Designing a nanobody against a Thermus GAF domain protein

The target is a GAF domain-containing protein from Thermus, and the sequence used here may be just one domain of it.

Target sequence: MGSPPGTHLPQALLPLLRQGLTGLPKALEGVAQALEAHRAYLFRLEERQGTWYTSQLAEWAGEGVSPQIQNPALQDLPMEEAGYGRWLRRFLANQSVGGPVAAFPQEEQPLLLAQEIQSLLVVPIFVEGRLWGFLGVDDCLRERQFTQEEEALLRLLAEALAQTLELWERARWLGF

The site spans helices and loops. Target Pro110, Leu111, Leu113 and Ala114 offer a nonpolar surface, a loop carries Asn71, Ala73 and Leu77, and Glu81, Glu107 and Glu116 add negative charge.

The binder is a 112-residue nanobody. Both chains are numbered sequentially, with no antibody numbering scheme.

Starting sequence: EVQLVESGGGLVQAGGSLRLSCVASGITLGNGLMAWYRQPPGNERDWVATILNTYTYYADSVKGRFTVSRDNAKNTLYLQMNSLEPEDTATYYCWDNRNKIWGQGTLVTVSS

The two are predicted to dock like this:
Amino acid sequence: MGSPPGTHLPQALLPLLRQGLTGLPKALEGVAQALEAHRAYLFRLEERQGTWYTSQLAEWAGEGVSPQIQNPALQDLPMEEAGYGRWLRRFLANQSVGGPVAAFPQEEQPLLLAQEIQSLLVVPIFVEGRLWGFLGVDDCLRERQFTQEEEALLRLLAEALAQTLELWERARWLGF
Amino acid sequence: EVQLVESGGGLVQAGGSLRLSCVASGITLGNGLMAWYRQPPGNERDWVATILNTYTYYADSVKGRFTVSRDNAKNTLYLQMNSLEPEDTATYYCWDNRNKIWGQGTLVTVSS
């Protein structure tokens, strides 16, 4: 008997979110385990001079998959030029991206395959009404579709993170 | 018009080596994302390797045997293939992510 996924975060994640960035890797582990995924991650999005860039800020990676936190291709990646304009447009409209990588537009696939990703689910994070970044999970073994319940869980975590990120934006902790 | 033309394929015995070239015309390759794919006979196209800036990534089946590189002075992407196996038999394609174009392919046949 697990917690209902609908409107509540799993109980174990709340104490971790109170620890701010220190608790984030364990919170990401919890989400990955709940979704039976192999990585979970947080990316920052920034618009600079009309161009949107993304950088991975945090990651949990399970046994048997390569951690991507040190992958330089995932730092200051220009979204549109790198082929992820569709992701950016969906995020700006508060829409998720998910499903088997093989079903994605070709320009999205080479970098995702380089990370051993078979399927993924990512949701946008809004802080003070503006697109801040995204939260996601990778399945490195299976091509699958994520359910509405799984997406709702990831969105609940993104909402909880948005509240924490709002506090840390004021304390200028984003550089960490 | 932008085109990618692969060359360097051919017949090689197992254990041998080949170097594939992908020459771009109508565009400068620069540091953008490019990839090699291959299509074995009767199968779908499989990802082989990605290069972005100076960073390279490989499918597990070719890691340690294949090397992707590019020479911007020659506007050319390369795939060095060593220790070839019969399972490497395929038509090899280069892909330019920014312009969303494929080359026409070059056939590699690895005999036992």

All structures and binding outcomes here are computed, with none measured in the laboratory. Each trial makes one or more swaps in the parent, the best binder so far, and is compared with it.

Trial 1. What does p.Tyr57Leu do in CDR2?

Prediction: The swap is computed to be strongly unfavorable. Binder Tyr57 hydrogen-bonds to target Asn71 and rests against both it and Ala114. With leucine, which cannot make that bond, no reliable complex emerges. The parent stays.

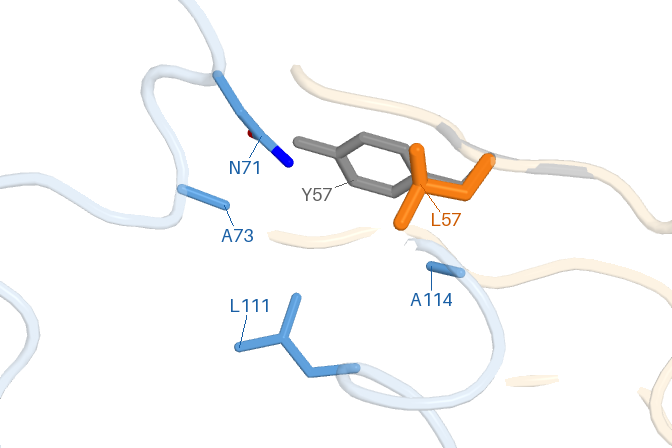
Binder p.Tyr57Leu near target Asn71 and Ala114, with the old side chain gray, the new one orange and target residues blue. Dashes in these pictures mark polar contacts in a single prediction; the text goes by what most predictions agree on, which may be fewer bonds.

Trial 2. How does p.Leu52Ile + p.Asn53Arg fare in CDR2?

Prediction: The pair is predicted to boost binding and becomes the parent. Binder Leu52 lies against target Ala73, whereas Ile52 only grazes Ala73 and Leu77. Neither residue at binder position 53 makes a consistent contact. The contacts do not explain the gain, and neither swap can take sole credit.

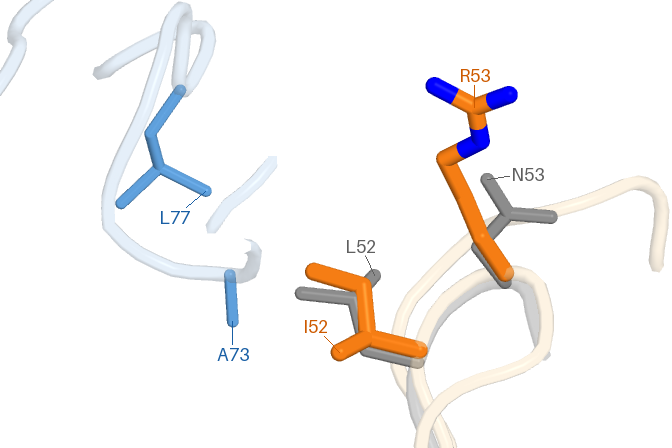
Binder p.Leu52Ile + p.Asn53Arg with target Ala73 and Leu77.

Trial 3. What follows from p.Tyr57Gly?

Prediction: Glycine is computed to be favorable and is carried forward. It gives up tyrosine's contacts with target Asn71 and Ala73, hydrogen bond included, and just brushes Ala114. Meanwhile binder Thr50 gains contact with target Ala114, and binder Tyr55 moves from target Pro72 to Asn71 and Ala73. Removing the side chain may let these neighbors settle in a way that leucine does not.

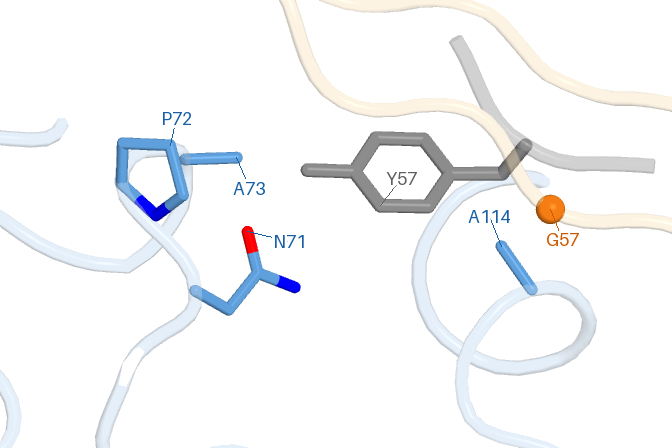
Binder p.Tyr57Gly with target Asn71, Pro72, Ala73 and Ala114.

Trial 4. What is the effect of p.Asn97Tyr in CDR3?

Prediction: It is predicted to diminish binding sharply. Binder Asn97 hydrogen-bonds to the backbone of target Ala82 and Glu107 and nestles against Glu107. The tyrosine variant cannot be placed with confidence, perhaps because a large ring cannot reproduce the small amide's bonds. Asn97 remains.

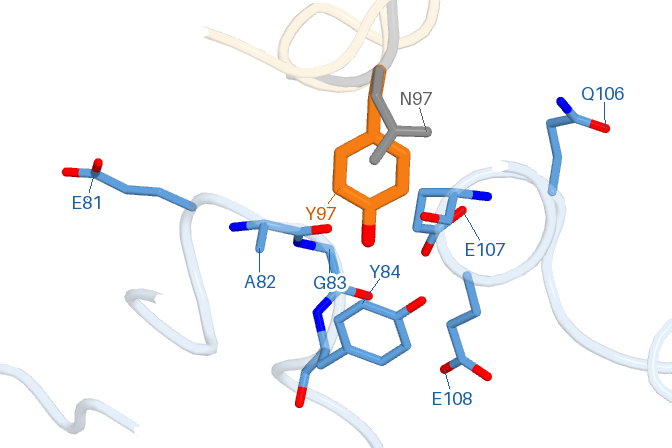
Binder p.Asn97Tyr with target Ala82, Gly83 and Glu107.

Trial 5. How does p.Leu33Phe play out in CDR1?

Prediction: Phenylalanine is computed to be highly unfavorable, so the parent keeps leucine. Binder Leu33 sits on target Pro110 and Leu111, while the variant has no dependable binding mode. Both side chains are hydrophobic, which suggests a problem of size or shape.

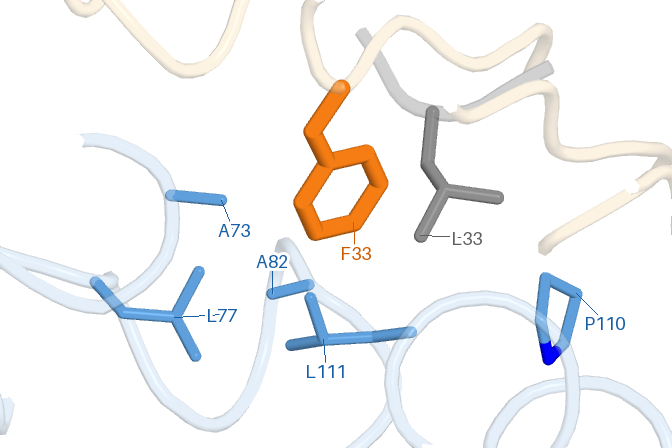
Binder p.Leu33Phe with target Pro110 and Leu111.

Trial 6. What happens with p.Asn97Arg?

Prediction: Arginine is predicted to diminish binding greatly and is dropped. The parent's asparagine bonds to the backbone of target Ala82 and Glu107, but the variant's placement is uncertain. A positive charge near the target's glutamates apparently cannot replace that fit.

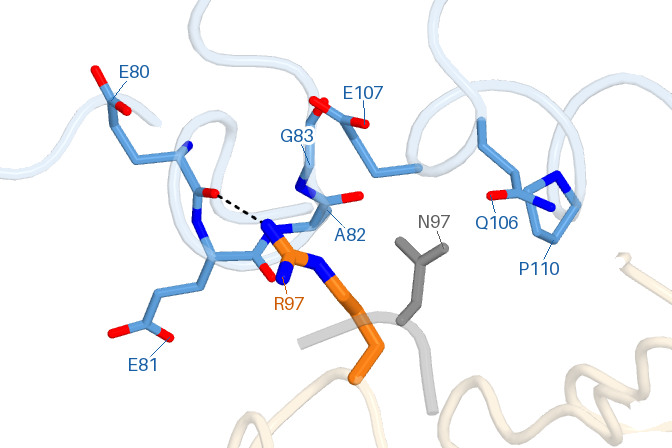
Binder p.Asn97Arg with target Glu81, Ala82 and Glu107.

Trial 7. Where does p.Ile52Thr lead?

Prediction: This swap is computed to be very unfavorable and is not kept. In the current parent, Ile52 leans on target Ala73, and with threonine no convincing complex forms. A smaller, more polar side chain probably covers this nonpolar spot poorly.

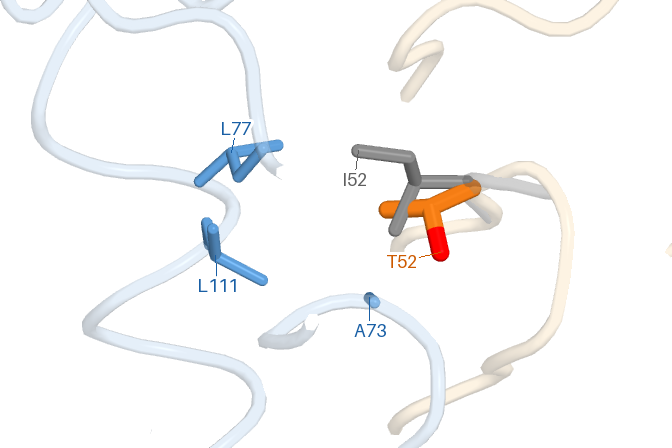
Binder p.Ile52Thr with target Ala73, Leu77 and Leu111.

Trial 8. What comes of p.Thr50Tyr + p.Asn97His?

Prediction: Together they are predicted to diminish binding severely, leaving the parent unchanged. Binder Thr50, in CDR2, hydrogen-bonds to the backbone of target Pro110 and touches Pro110 and Ala114, while binder Asn97 bonds to target Ala82 and Glu107. The variant has no reliable placement, and the blame cannot be divided between the swaps.

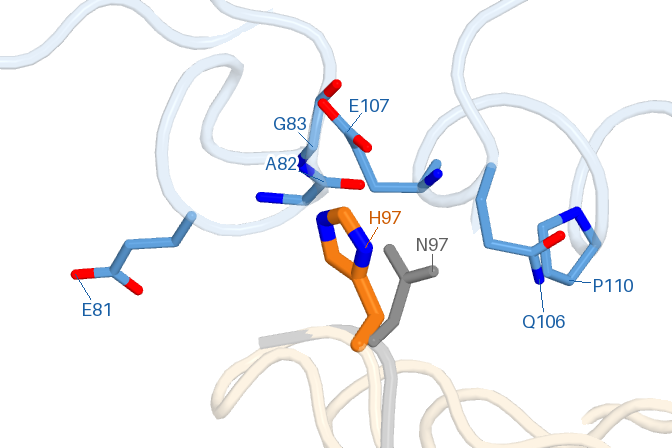
Binder p.Asn97His with target Ala82, Gly83 and Glu107.

Trial 9. What does p.Ile52Tyr change?

Prediction: Tyrosine is predicted to boost binding and joins the parent. Where binder Ile52 contacts target Ala73, Tyr52 lies against both Ala73 and Leu77. The ring plausibly covers more of the loop's nonpolar surface, a reading that also fits the poor result with threonine.

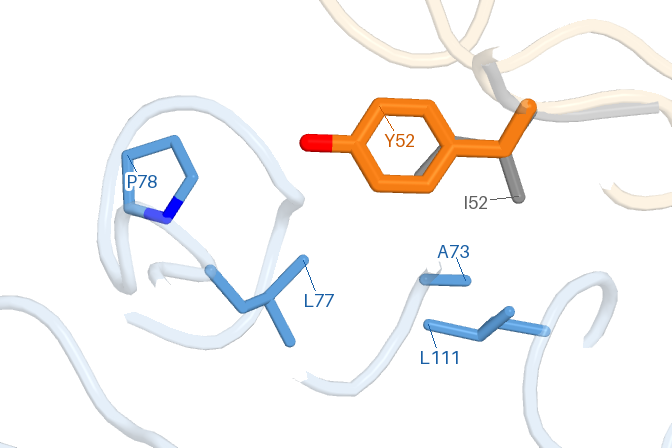
Binder p.Ile52Tyr with target Ala73, Leu77 and Pro78.

Trial 10. How does the binder respond to p.Asn97Ala?

Prediction: Alanine is computed to be strongly unfavorable, and Asn97 stays. Ala97 only skims target Ala82 and Glu107, without the backbone hydrogen bonds. Binder Tyr37 gains contact with target Pro110, and binder Arg53 bonds to the backbone of target Pro72, but these do not compensate. Since small and large replacements both fare badly, asparagine's bonding geometry seems to be what matters.

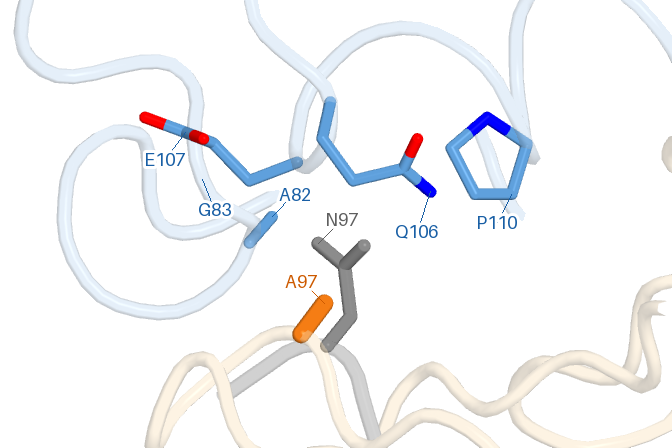
Binder p.Asn97Ala with target Ala82, Glu107 and Pro110.

Trial 11. What about p.Arg98Ile in CDR3?

Prediction: The swap is computed to be roughly neutral, and the parent retains arginine. Binder Arg98 rests against target Glu81 and forms a salt bridge with it. Ile98 keeps the contact without the charge, so that bridge appears to add little.

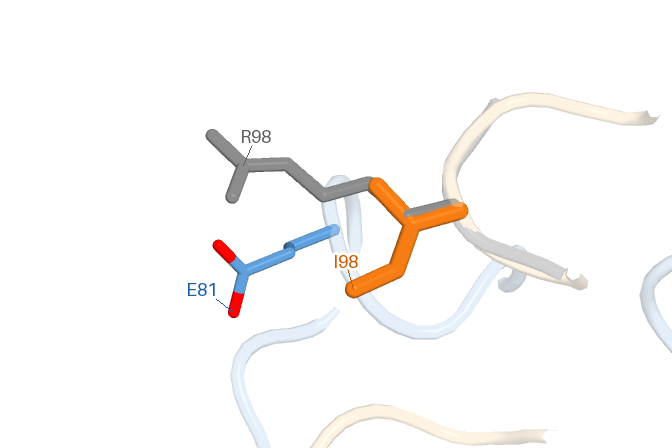
Binder p.Arg98Ile with target Glu81.

Trial 12. How does p.Trp95Arg fare in CDR3?

Prediction: It is predicted to diminish binding and is set aside. Binder Trp95 lies across target Gln106 and Glu107, whereas arginine hardly reaches Gln106. Binder Leu33 also loses contact with target Leu111, and binder Tyr37 loses its hydrogen bond to target Gln106. The broad indole ring may help hold these neighboring contacts in place.

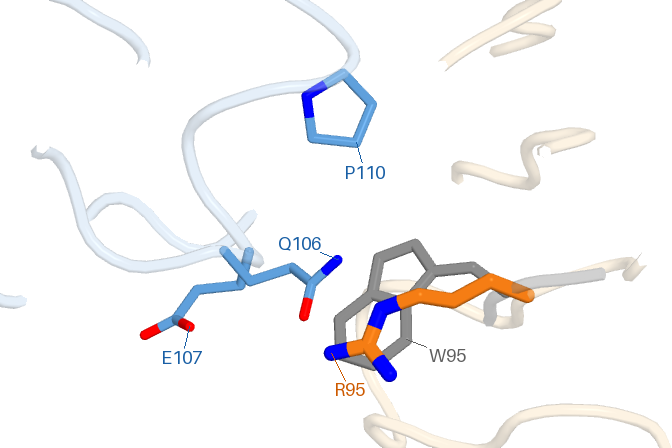
Binder p.Trp95Arg with target Gln106, Glu107 and Pro110.

Trial 13. What results from p.Gly57Leu + p.Lys100Arg?

Prediction: The combination is computed to be highly unfavorable, and the parent stands. Binder Gly57 lightly touches target Ala114, and Lys100 in CDR3 forms a salt bridge with target Glu107. The variant yields no trustworthy complex. Arginine preserves the charge, so leucine is the likelier cause given trial 1, though neither swap is isolated here.

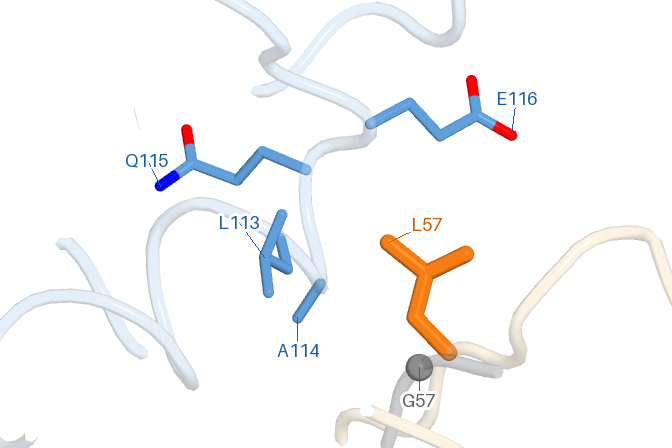
Binder p.Gly57Leu with target Leu113, Ala114 and Gln115.

Trial 14. What does p.Tyr52Ala + p.Arg98Gln do?

Prediction: These swaps are predicted to diminish binding steeply, and neither is kept. The parent's Tyr52 covers target Ala73 and Leu77 and its Arg98 pairs with target Glu81, but the variant finds no clear position. Because position 98 tolerates isoleucine, suspicion falls on the missing ring, although glutamine is not tested alone.

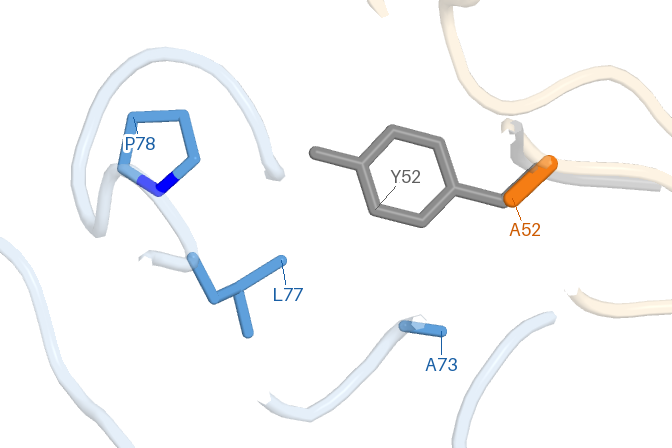
Binder p.Tyr52Ala with target Ala73, Leu77 and Pro78.

Trial 15. How does p.Thr50Phe + p.Gly57Ile turn out?

Prediction: The pair is computed to be very unfavorable, so the parent carries on. Binder Thr50 and Gly57 both sit by target Ala114, and phenylalanine lacks threonine's hydroxyl for bonding to target Pro110. No reliable complex is found. Crowding at either position, or the missing bond, could be responsible.

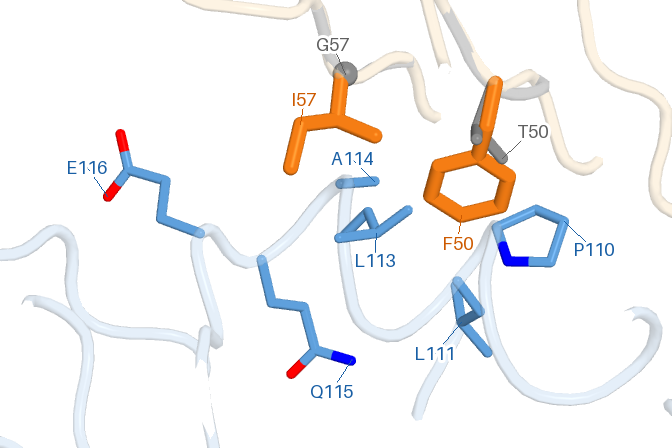
Binder p.Thr50Phe + p.Gly57Ile with target Pro110, Leu113 and Ala114.

Trial 16. What is the effect of p.Thr50Lys?

Prediction: Lysine is predicted to diminish binding greatly and is discarded. Binder Thr50 fits against target Pro110 and Ala114 and bonds to the Pro110 backbone, while the variant's placement is unresolved. A long, charged side chain probably suits this close, largely nonpolar setting poorly.

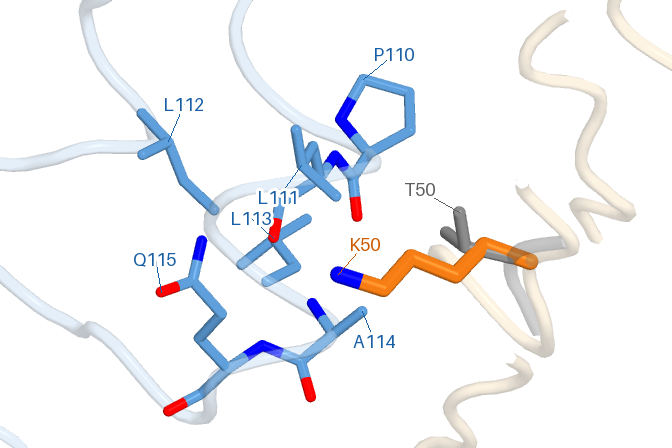
Binder p.Thr50Lys with target Pro110, Leu111 and Ala114.

The best design overall comes from trial 9 and differs from the start by p.Leu52Tyr + p.Asn53Arg + p.Tyr57Gly. It is computed to be far more favorable than the start, and its interface is modelled with confidence.

Final sequence: EVQLVESGGGLVQAGGSLRLSCVASGITLGNGLMAWYRQPPGNERDWVATIYRTYTGYADSVKGRFTVSRDNAKNTLYLQMNSLEPEDTATYYCWDNRNKIWGQGTLVTVSS

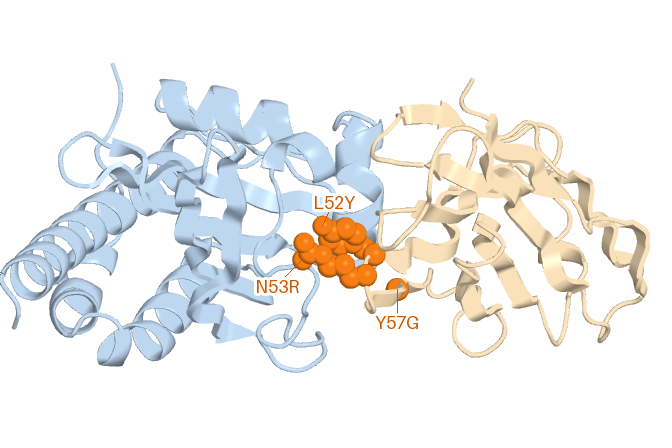
The whole final complex, with the target pale blue, the binder pale orange and side chains that differ from the start as orange spheres.

What does this target want from a binder?

The predictions favor a close fit around target Pro110, Leu111 and Ala114, with leucine at binder position 33 and a small, hydrogen-bonding threonine at 50. They also favor binder Asn97 for its bonds to the target backbone, and the broad ring of binder Trp95 over target Gln106 and Glu107.

In CDR2, the preferred choices are tyrosine at 52, against target Ala73 and Leu77, and glycine at 57, which seems to make room for binder Tyr55. Binder Arg53 bonds to the backbone of target Gln75 and Asp76 in the final model, but its separate contribution is untested, as is that of binder Lys100. The charge at binder position 98 looks dispensable.

The predictions argue against replacing binder Asn97, adding bulk at 33 or 50, shrinking 52, or placing leucine at 57 or arginine at 95. Despite the site's glutamates, shape and backbone hydrogen bonds appear to count for more than added positive charge.